User: A phenylalanine on a target loop sits amid the hydrophobic site that this minibinder covers. The target is an Enterococcus VRR-NUC domain-containing protein, possibly one domain of it.

Target: MNELDLQKQIRNSLKVIGHDCWKVDTGPVKRASHKQMNIEKGFPDLFGFRKDDKRIFFIEIKMPKGKLKQEQKEFLLDKNRKGCLNGVARNLVEAIEIIQGTRTIENELEEEK

Starting binder: NEGEYDAEAERLLKDFQKMLKEVKEIKKTTEDKIQKEYRKEIISILKKWISILEEMKKKEEQQ

Structure prediction before any mutation:
Amino acid sequence: MNELDLQKQIRNSLKVIGHDCWKVDTGPVKRASHKQMNIEKGFPDLFGFRKDDKRIFFIEIKMPKGKLKQEQKEFLLDKNRKGCLNGVARNLVEAIEIIQGTRTIENELEEEK
Amino acid sequence: NEGEYDAEAERLLKDFQKMLKEVKEIKKTTEDKIQKEYRKEIISILKKWISILEEMKKKEEQQ
Repeated sequence: MNELDLQKQIRNSLKVIGHDCWKVDTGPVKRASHKQMNIEKGFPDLFGFRKDDKRIFFIEIKMPKGKLKQEQKEFLLDKNRKGCLNGVARNLVEAIEIIQGTRTIENELEEEK
Repeated sequence: NEGEYDAEAERLLKDFQKMLKEVKEIKKTTEDKIQKEYRKEIISILKKWISILEEMKKKEEQQ
């Protein structure tokens, strides 16, 4: 399974559970936008709204040994400080922890130490 | 160049338009001040991405 397949699998699973969840592919947008507008740097692979209260979440998907880019870290740290659900998930269990508010970018940075 | 607006780009445009509509729908029933601000930020981003994709589509249709 590659990272793209993992992104799709987690998005689909979160949707089956009932969350609003979208996979973001900004490739076409990035190519066009270098001339005209800011693309939000570090925007994560998945975003959505938690089923019960529509609280916003941001999830970066990584393969087991994948590392965050600095712009991805900065995006998630900003959202964490501002009270959004956020984090890095390498599997569905971790994505659910993010949705529940028990995993954030802070967990990822702690694990990198 | 004209291939830049392909089936994947069309799917993204439709997805972003749907996202924008749904995000706007939920604004007033469940959010505190913080979530309201970030929902506005997401709306702004989606509008920018939609505008780019619509321009790409328009360019393709004009040839």

How do they meet?

Reply: The binder lays two helices across that phenylalanine, target F43, reaching the target's strands on one side and its helix around V29 on the other. All structures and outcomes here are model predictions, untested by experiment. Each trial edits the working design, meaning the best binder so far.

User: Binder E4 grazes target R31, while binder I42 rests against target F43, F47, I56 and F58. What does E4S/I42W do?

Reply: It is predicted to be very harmful, and no reliable complex emerges. Tryptophan may overfill that hydrophobic pocket, though neither edit is tried alone.

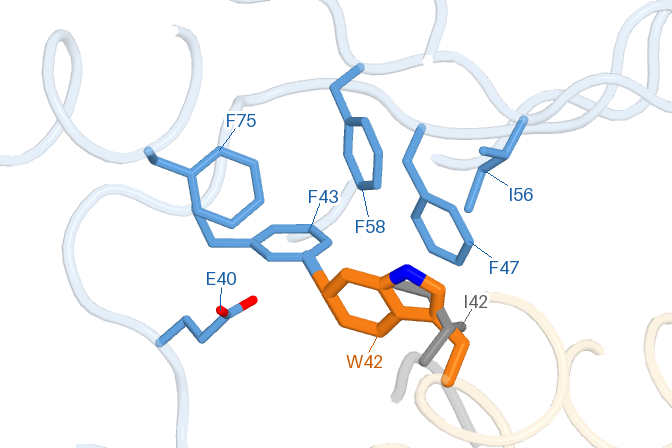
I42W near target F43, F47, I56 and F58, with the old side chain gray, the new one orange and target residues blue. The close-ups each come from a single predicted structure, whose polar contacts are dashed; the text counts only contacts that most of the models share.

User: Binder W49 lies on target V24, T26, V29 and F43. What about W49E?

Reply: This edit is predicted to be very harmful. The binder's placement becomes uncertain, probably because a charged carboxylate cannot replace a broad ring on a largely nonpolar surface.

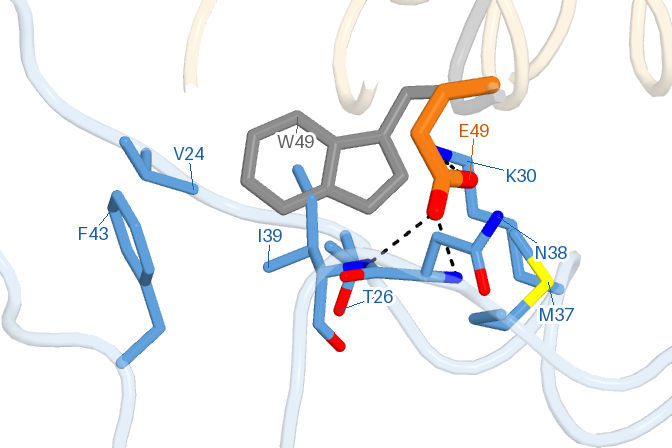
W49E with target V24, T26, I39 and F43.

User: And I45S, where the isoleucine touches target E40 and F43?

Reply: Serine is predicted to be harmful, with no dependable pose. It may be too short to cover this spot.

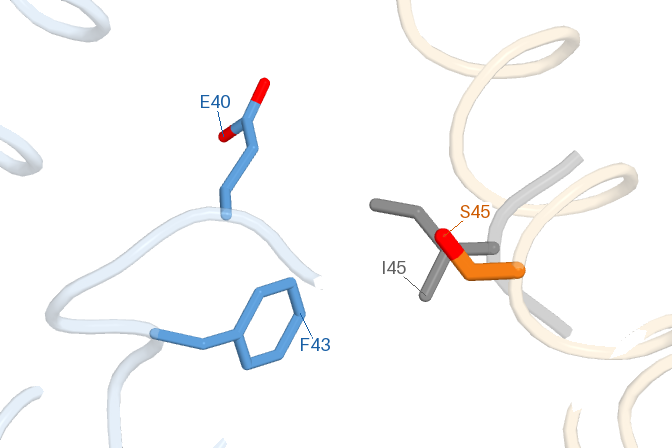
I45S beside target E40 and F43.

User: Binder M19 meets target W22 and F47, I26 meets target F49 and K54, and Y38 meets target K82 and C84. How does M19W/I26E/Y38Q fare?

Reply: Together they are predicted to be very harmful. No clear binding mode remains. Added bulk, new charge or lost packing could each be responsible.

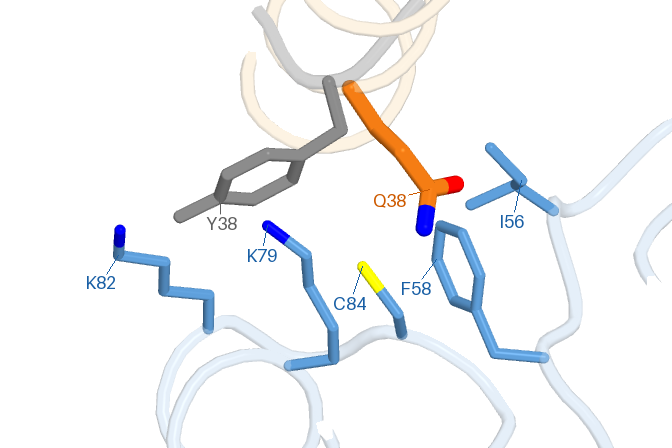
Y38Q, laid onto the earlier pose, near target I56, K82 and C84.

User: Binder V23 leans on target F49. What happens with V23Y?

Reply: It is predicted to be harmful. The docking is unresolved, perhaps because tyrosine needs more room than the target's strands leave.

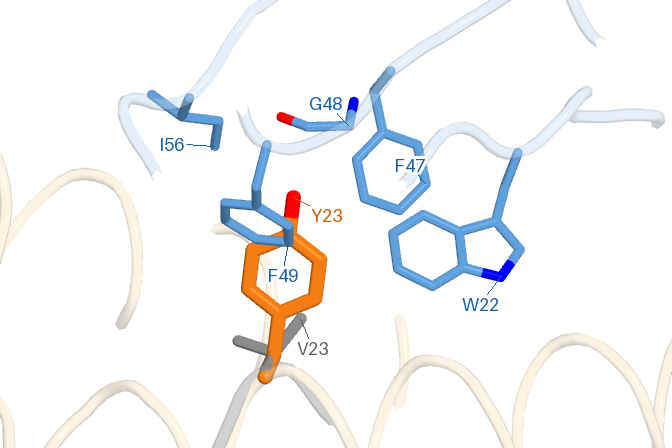
V23Y, laid onto the earlier pose, with target W22, F47 and F49.

User: What about I45F, at the isoleucine against target E40 and F43?

Reply: Phenylalanine is predicted to be harmful and gives no trustworthy pose. Taken with serine, this suggests the position prefers a medium-sized side chain.

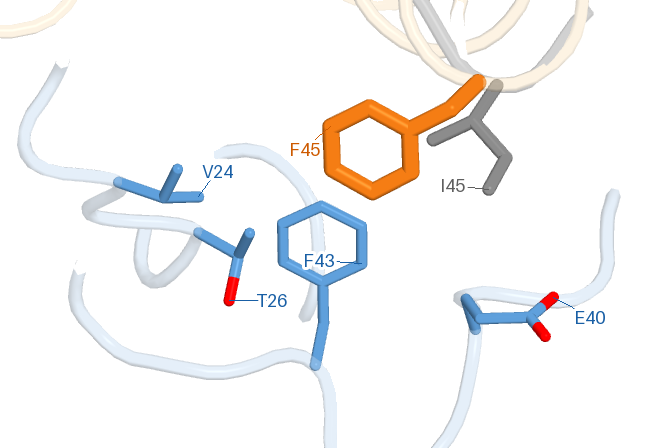
I45F, laid onto the earlier pose, near target E40 and F43.

User: Binder E8 sits near the like charge of target D25, and binder R39 has no lasting contact. What does E8Y/R39T do?

Reply: The pair is predicted to be helpful and enters the working design. Y8 hydrogen-bonds to target D25 and touches target V29, while T39 skims target F49. Binder Y38 gains a hydrogen bond to the target K82 backbone, and binder I26 leaves target K54. Trading repulsion for a hydrogen bond is a plausible reason, although the edits are not separated.

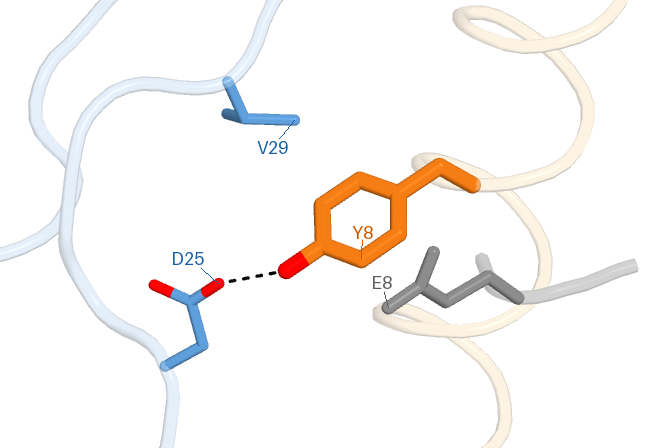
E8Y with target D25 and V29.

User: Besides those Y8 contacts, binder Y38 now touches target I56, K82 and C84, and binder E60 forms a salt bridge with target R31. What about Y8F/Y38S/E60M?

Reply: This set is predicted to be very harmful, leaving no credible complex. It removes hydrogen-bonding groups, bulk and a charge at once, so the cause is unclear.

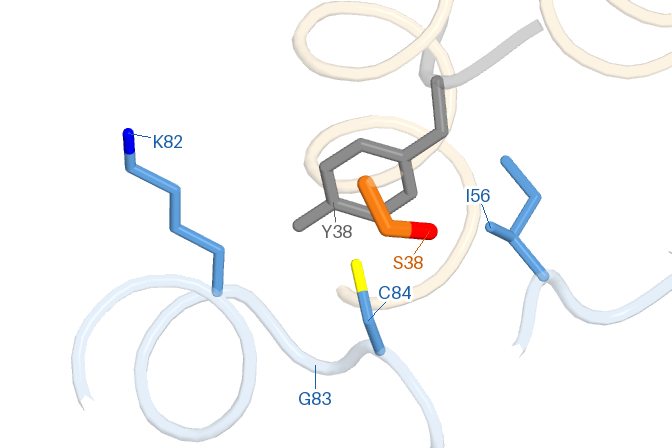
Y38S near target I56, K82 and C84.

User: Binder Y5 lies against target K30 and R31. Binder D6 and E10 pair with that arginine, and D6 also bonds to the target A32 backbone. And Y5S/D6W/E10W?

Reply: These edits are predicted to be very harmful. The binder cannot be placed reliably, possibly because bulky rings replace the acids around target R31, though the serine may contribute.

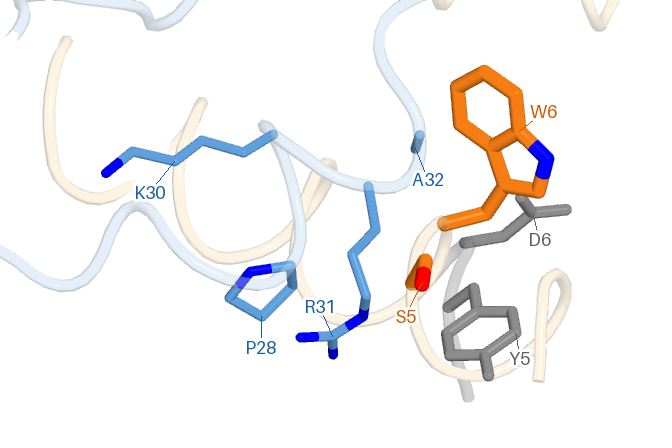
Y5S and D6W with target K30, R31 and A32.

User: Binder E2 touches target A32, while Y5 and E60 both engage target R31. How does E2P/Y5F/E60S compare?

Reply: It is predicted to be harmless but brings no gain, so the working design stays. None of the new residues keeps a steady contact, suggesting that these peripheral interactions are dispensable.

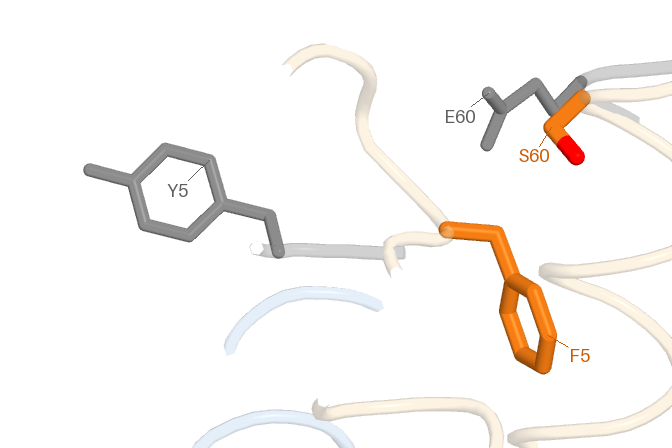
Y5F and E60S, with the old binder laid onto the new pose.

User: Binder Q35 rests on target R55 and hydrogen-bonds to the target I56 backbone. What does Q35I do?

Reply: Isoleucine is predicted to be harmful. It only brushes target D53, K54 and R55, and binder I26 loses target D20. The target backbone here probably wants a polar partner.

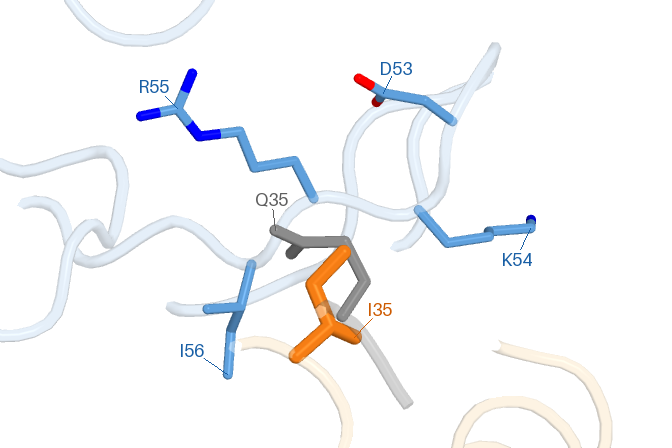
Q35I with target D53, K54, R55 and I56.

User: Binder K57 touches target R31, the salt-bridge partner of E60. What about K57E/E60H?

Reply: The pair is predicted to be very harmful. E57 takes over the salt bridge, H60 lies against target R31, and binder L53 loses target V29. That loss may matter, but the contacts hardly explain so large an effect.

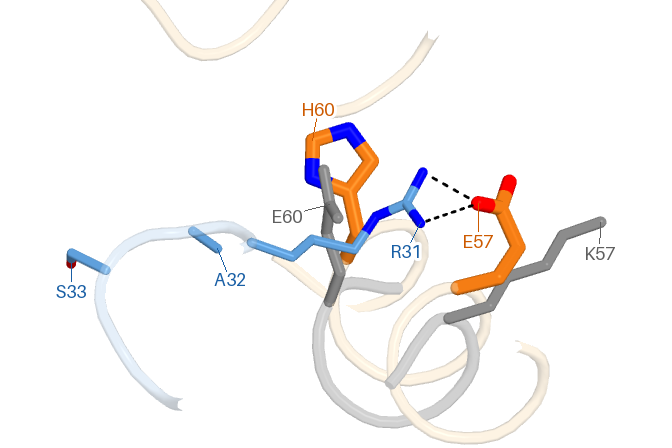
K57E and E60H near target R31, A32 and S33.

User: Binder T30, in the loop between helices, just reaches target K54. And T30E?

Reply: It is predicted to be harmful. Glutamate makes only glancing contact with target F49 and K54 and forms no salt bridge. The contacts offer no clear reason.

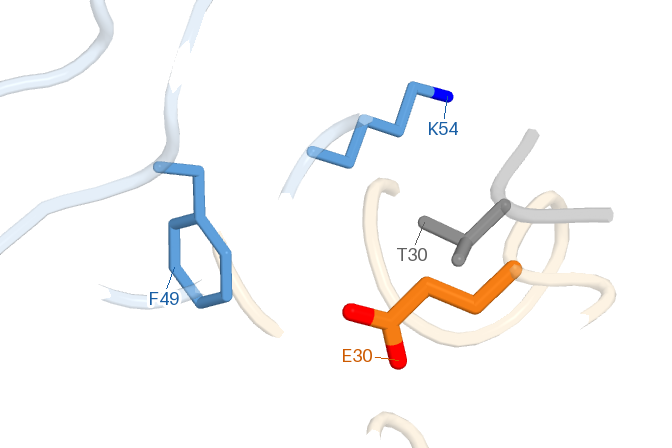
T30E beside target F49 and K54.

User: Binder W49 currently covers target V24, T26, I39, E40 and F43. How does W49H fare?

Reply: Histidine is predicted to be very harmful, with no settled pose. Like glutamate, it is smaller and more polar than tryptophan, so this patch seems to need a large hydrophobic face.

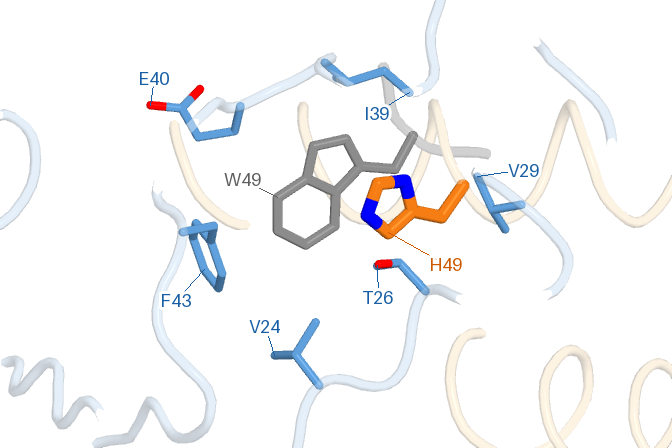
W49H with target V24, T26, I39 and F43.

User: Binder L12 lightly contacts target D25, V29 and I39. What happens with L12S?

Reply: This edit is predicted to be helpful and is kept. S12 sits against target P28, binder Y8 packs against target D25, the binder E4 backbone bonds to target R31, and binder K48 bonds to the target N38 backbone. A smaller residue may let the helix settle closer.

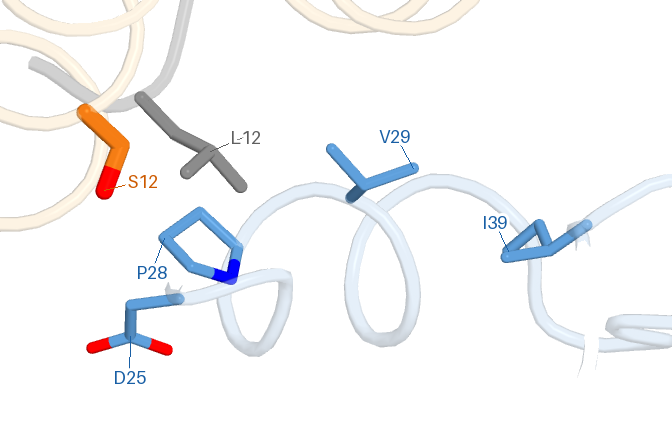
L12S near target D25, P28, V29 and I39.

User: Binder Y38 touches target I56 and C84 and bonds to the target K82 backbone. What about Y38V?

Reply: Valine is predicted to be helpful and joins the working design. It nestles among target I56, F58, K79, K82 and C84. Target K82 gains packing from binder I34 and a salt bridge from binder E41, which also nears the like-charged target D78. Binder I42 loses target I56, and binder K48 loses its backbone bond. A compact nonpolar group probably suits this hollow; the polar glutamine and serine appear only alongside other edits.

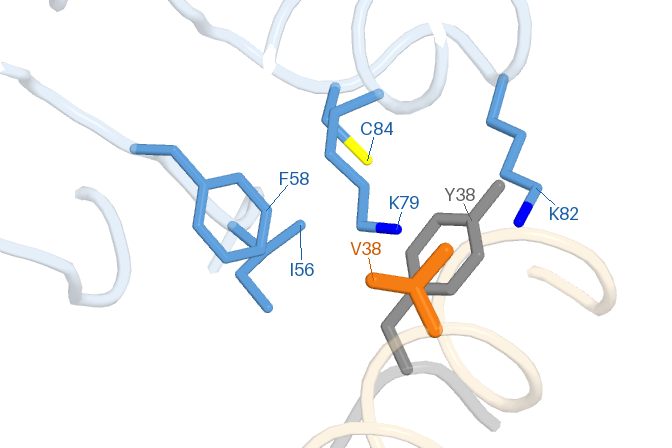
Y38V with target I56, F58, K79, K82 and C84.

User: Binder L46 makes no consistent contact. What does L46I do?

Reply: It is predicted to be harmless, an even trade that is not adopted. I46 grazes target F47, while target E40 loses a salt bridge with binder K48 and comes near binder E41. The position seems marginal to the interface.

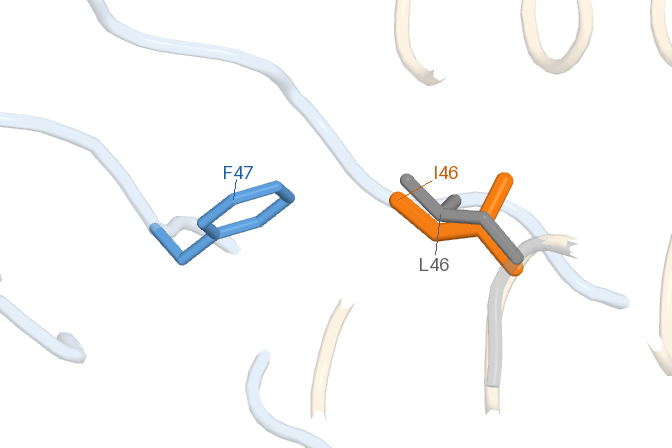
L46I beside target F47.

User: Binder Q35 touches target R55 and bonds to the target K54 and I56 backbones, I45 meets target E40 and F43, and L46 still lacks a partner. How about Q35T/I45N/L46I?

Reply: The combination is predicted to be helpful, and all three edits carry forward. T35 keeps those hydrogen bonds and packs against target F49 and I56. N45 retains target E40, and I46 skims target F47. Binder F16 gains target T26, binder D32 forms a salt bridge with target R55, and binder I34 leaves target K82. Threonine may supply the polarity that isoleucine lacks at 35, and asparagine may be the size that 45 prefers, but no single edit can be credited.

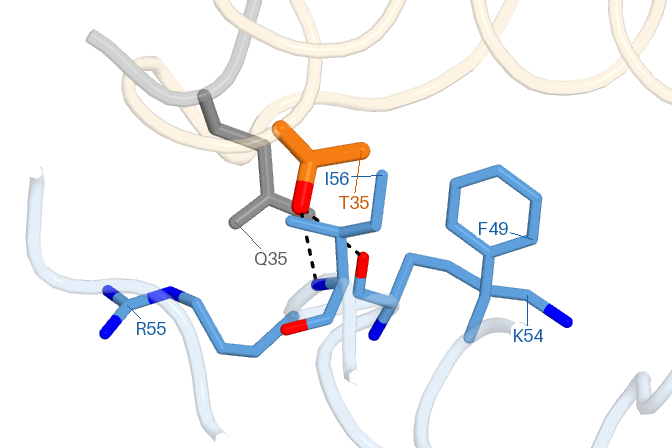
Q35T with target F49, K54, R55 and I56.

User: Binder E2 now touches target H34, Y8 bonds to target D25 and rests on target P28, and I34 meets target R55 and G83. What about E2R/Y8K/I34F?

Reply: It is predicted to be harmful and is set aside. R2 has no stable partner, K8 hardly reaches target D25 and P28, and F34 shifts to target K82. Binder D32 loses target R55, and binder F16 moves from target T26 to V29. The lost polar contacts may outweigh new packing elsewhere.

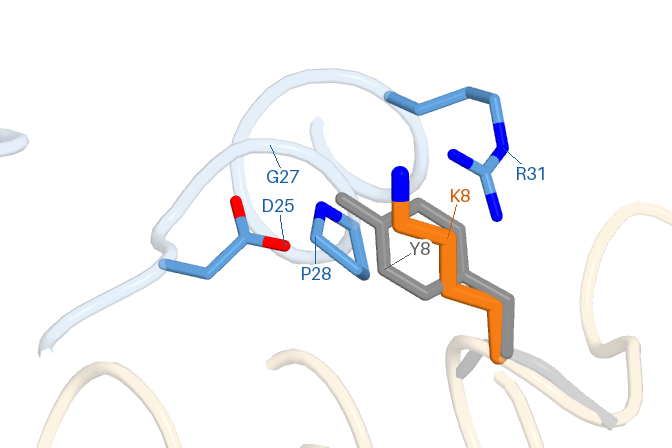
Y8K near target D25, P28 and R31.

User: Which design is best overall?

Reply: The one carrying E8Y/L12S/Q35T/Y38V/R39T/I45N/L46I. It is predicted to be far better than the start, with a confidently modelled interface.

Final binder: NEGEYDAYAERSLKDFQKMLKEVKEIKKTTEDKITKEVTKEIISNIKKWISILEEMKKKEEQQ

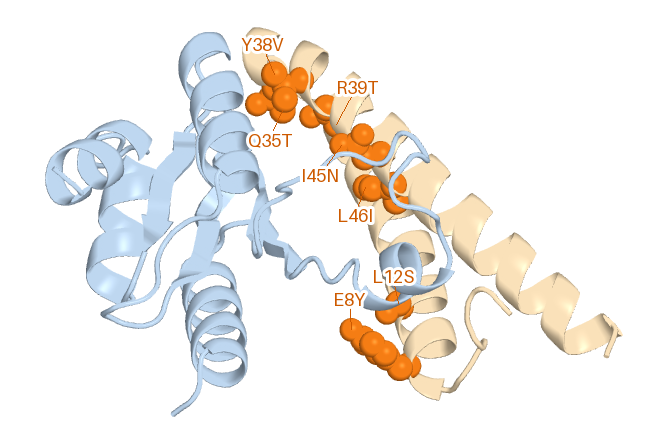
The final complex, with the target pale blue, the binder pale orange and side chains that differ from the start as orange spheres.

User: What does this target want from a binder?

Reply: The predictions favor a closely fitted hydrophobic core: binder W49 across target V24, T26, V29 and F43, binder I42 against target F43, F47 and F58, and binder M19 and V23 by target W22. Compact residues suit binder positions 38 and 12, with valine near target C84 and serine against target P28.

Around that core, they favor hydrogen-bonding partners, with binder Y8 facing target D25 and binder T35 along the target K54 and I56 backbones, plus a medium-sized residue at 45. These preferences rest partly on combined edits.

They disfavor smaller polar replacements for binder W49, aromatic bulk at 23, 45 and possibly 42, serine at 45, isoleucine at 35 and glutamate at 30.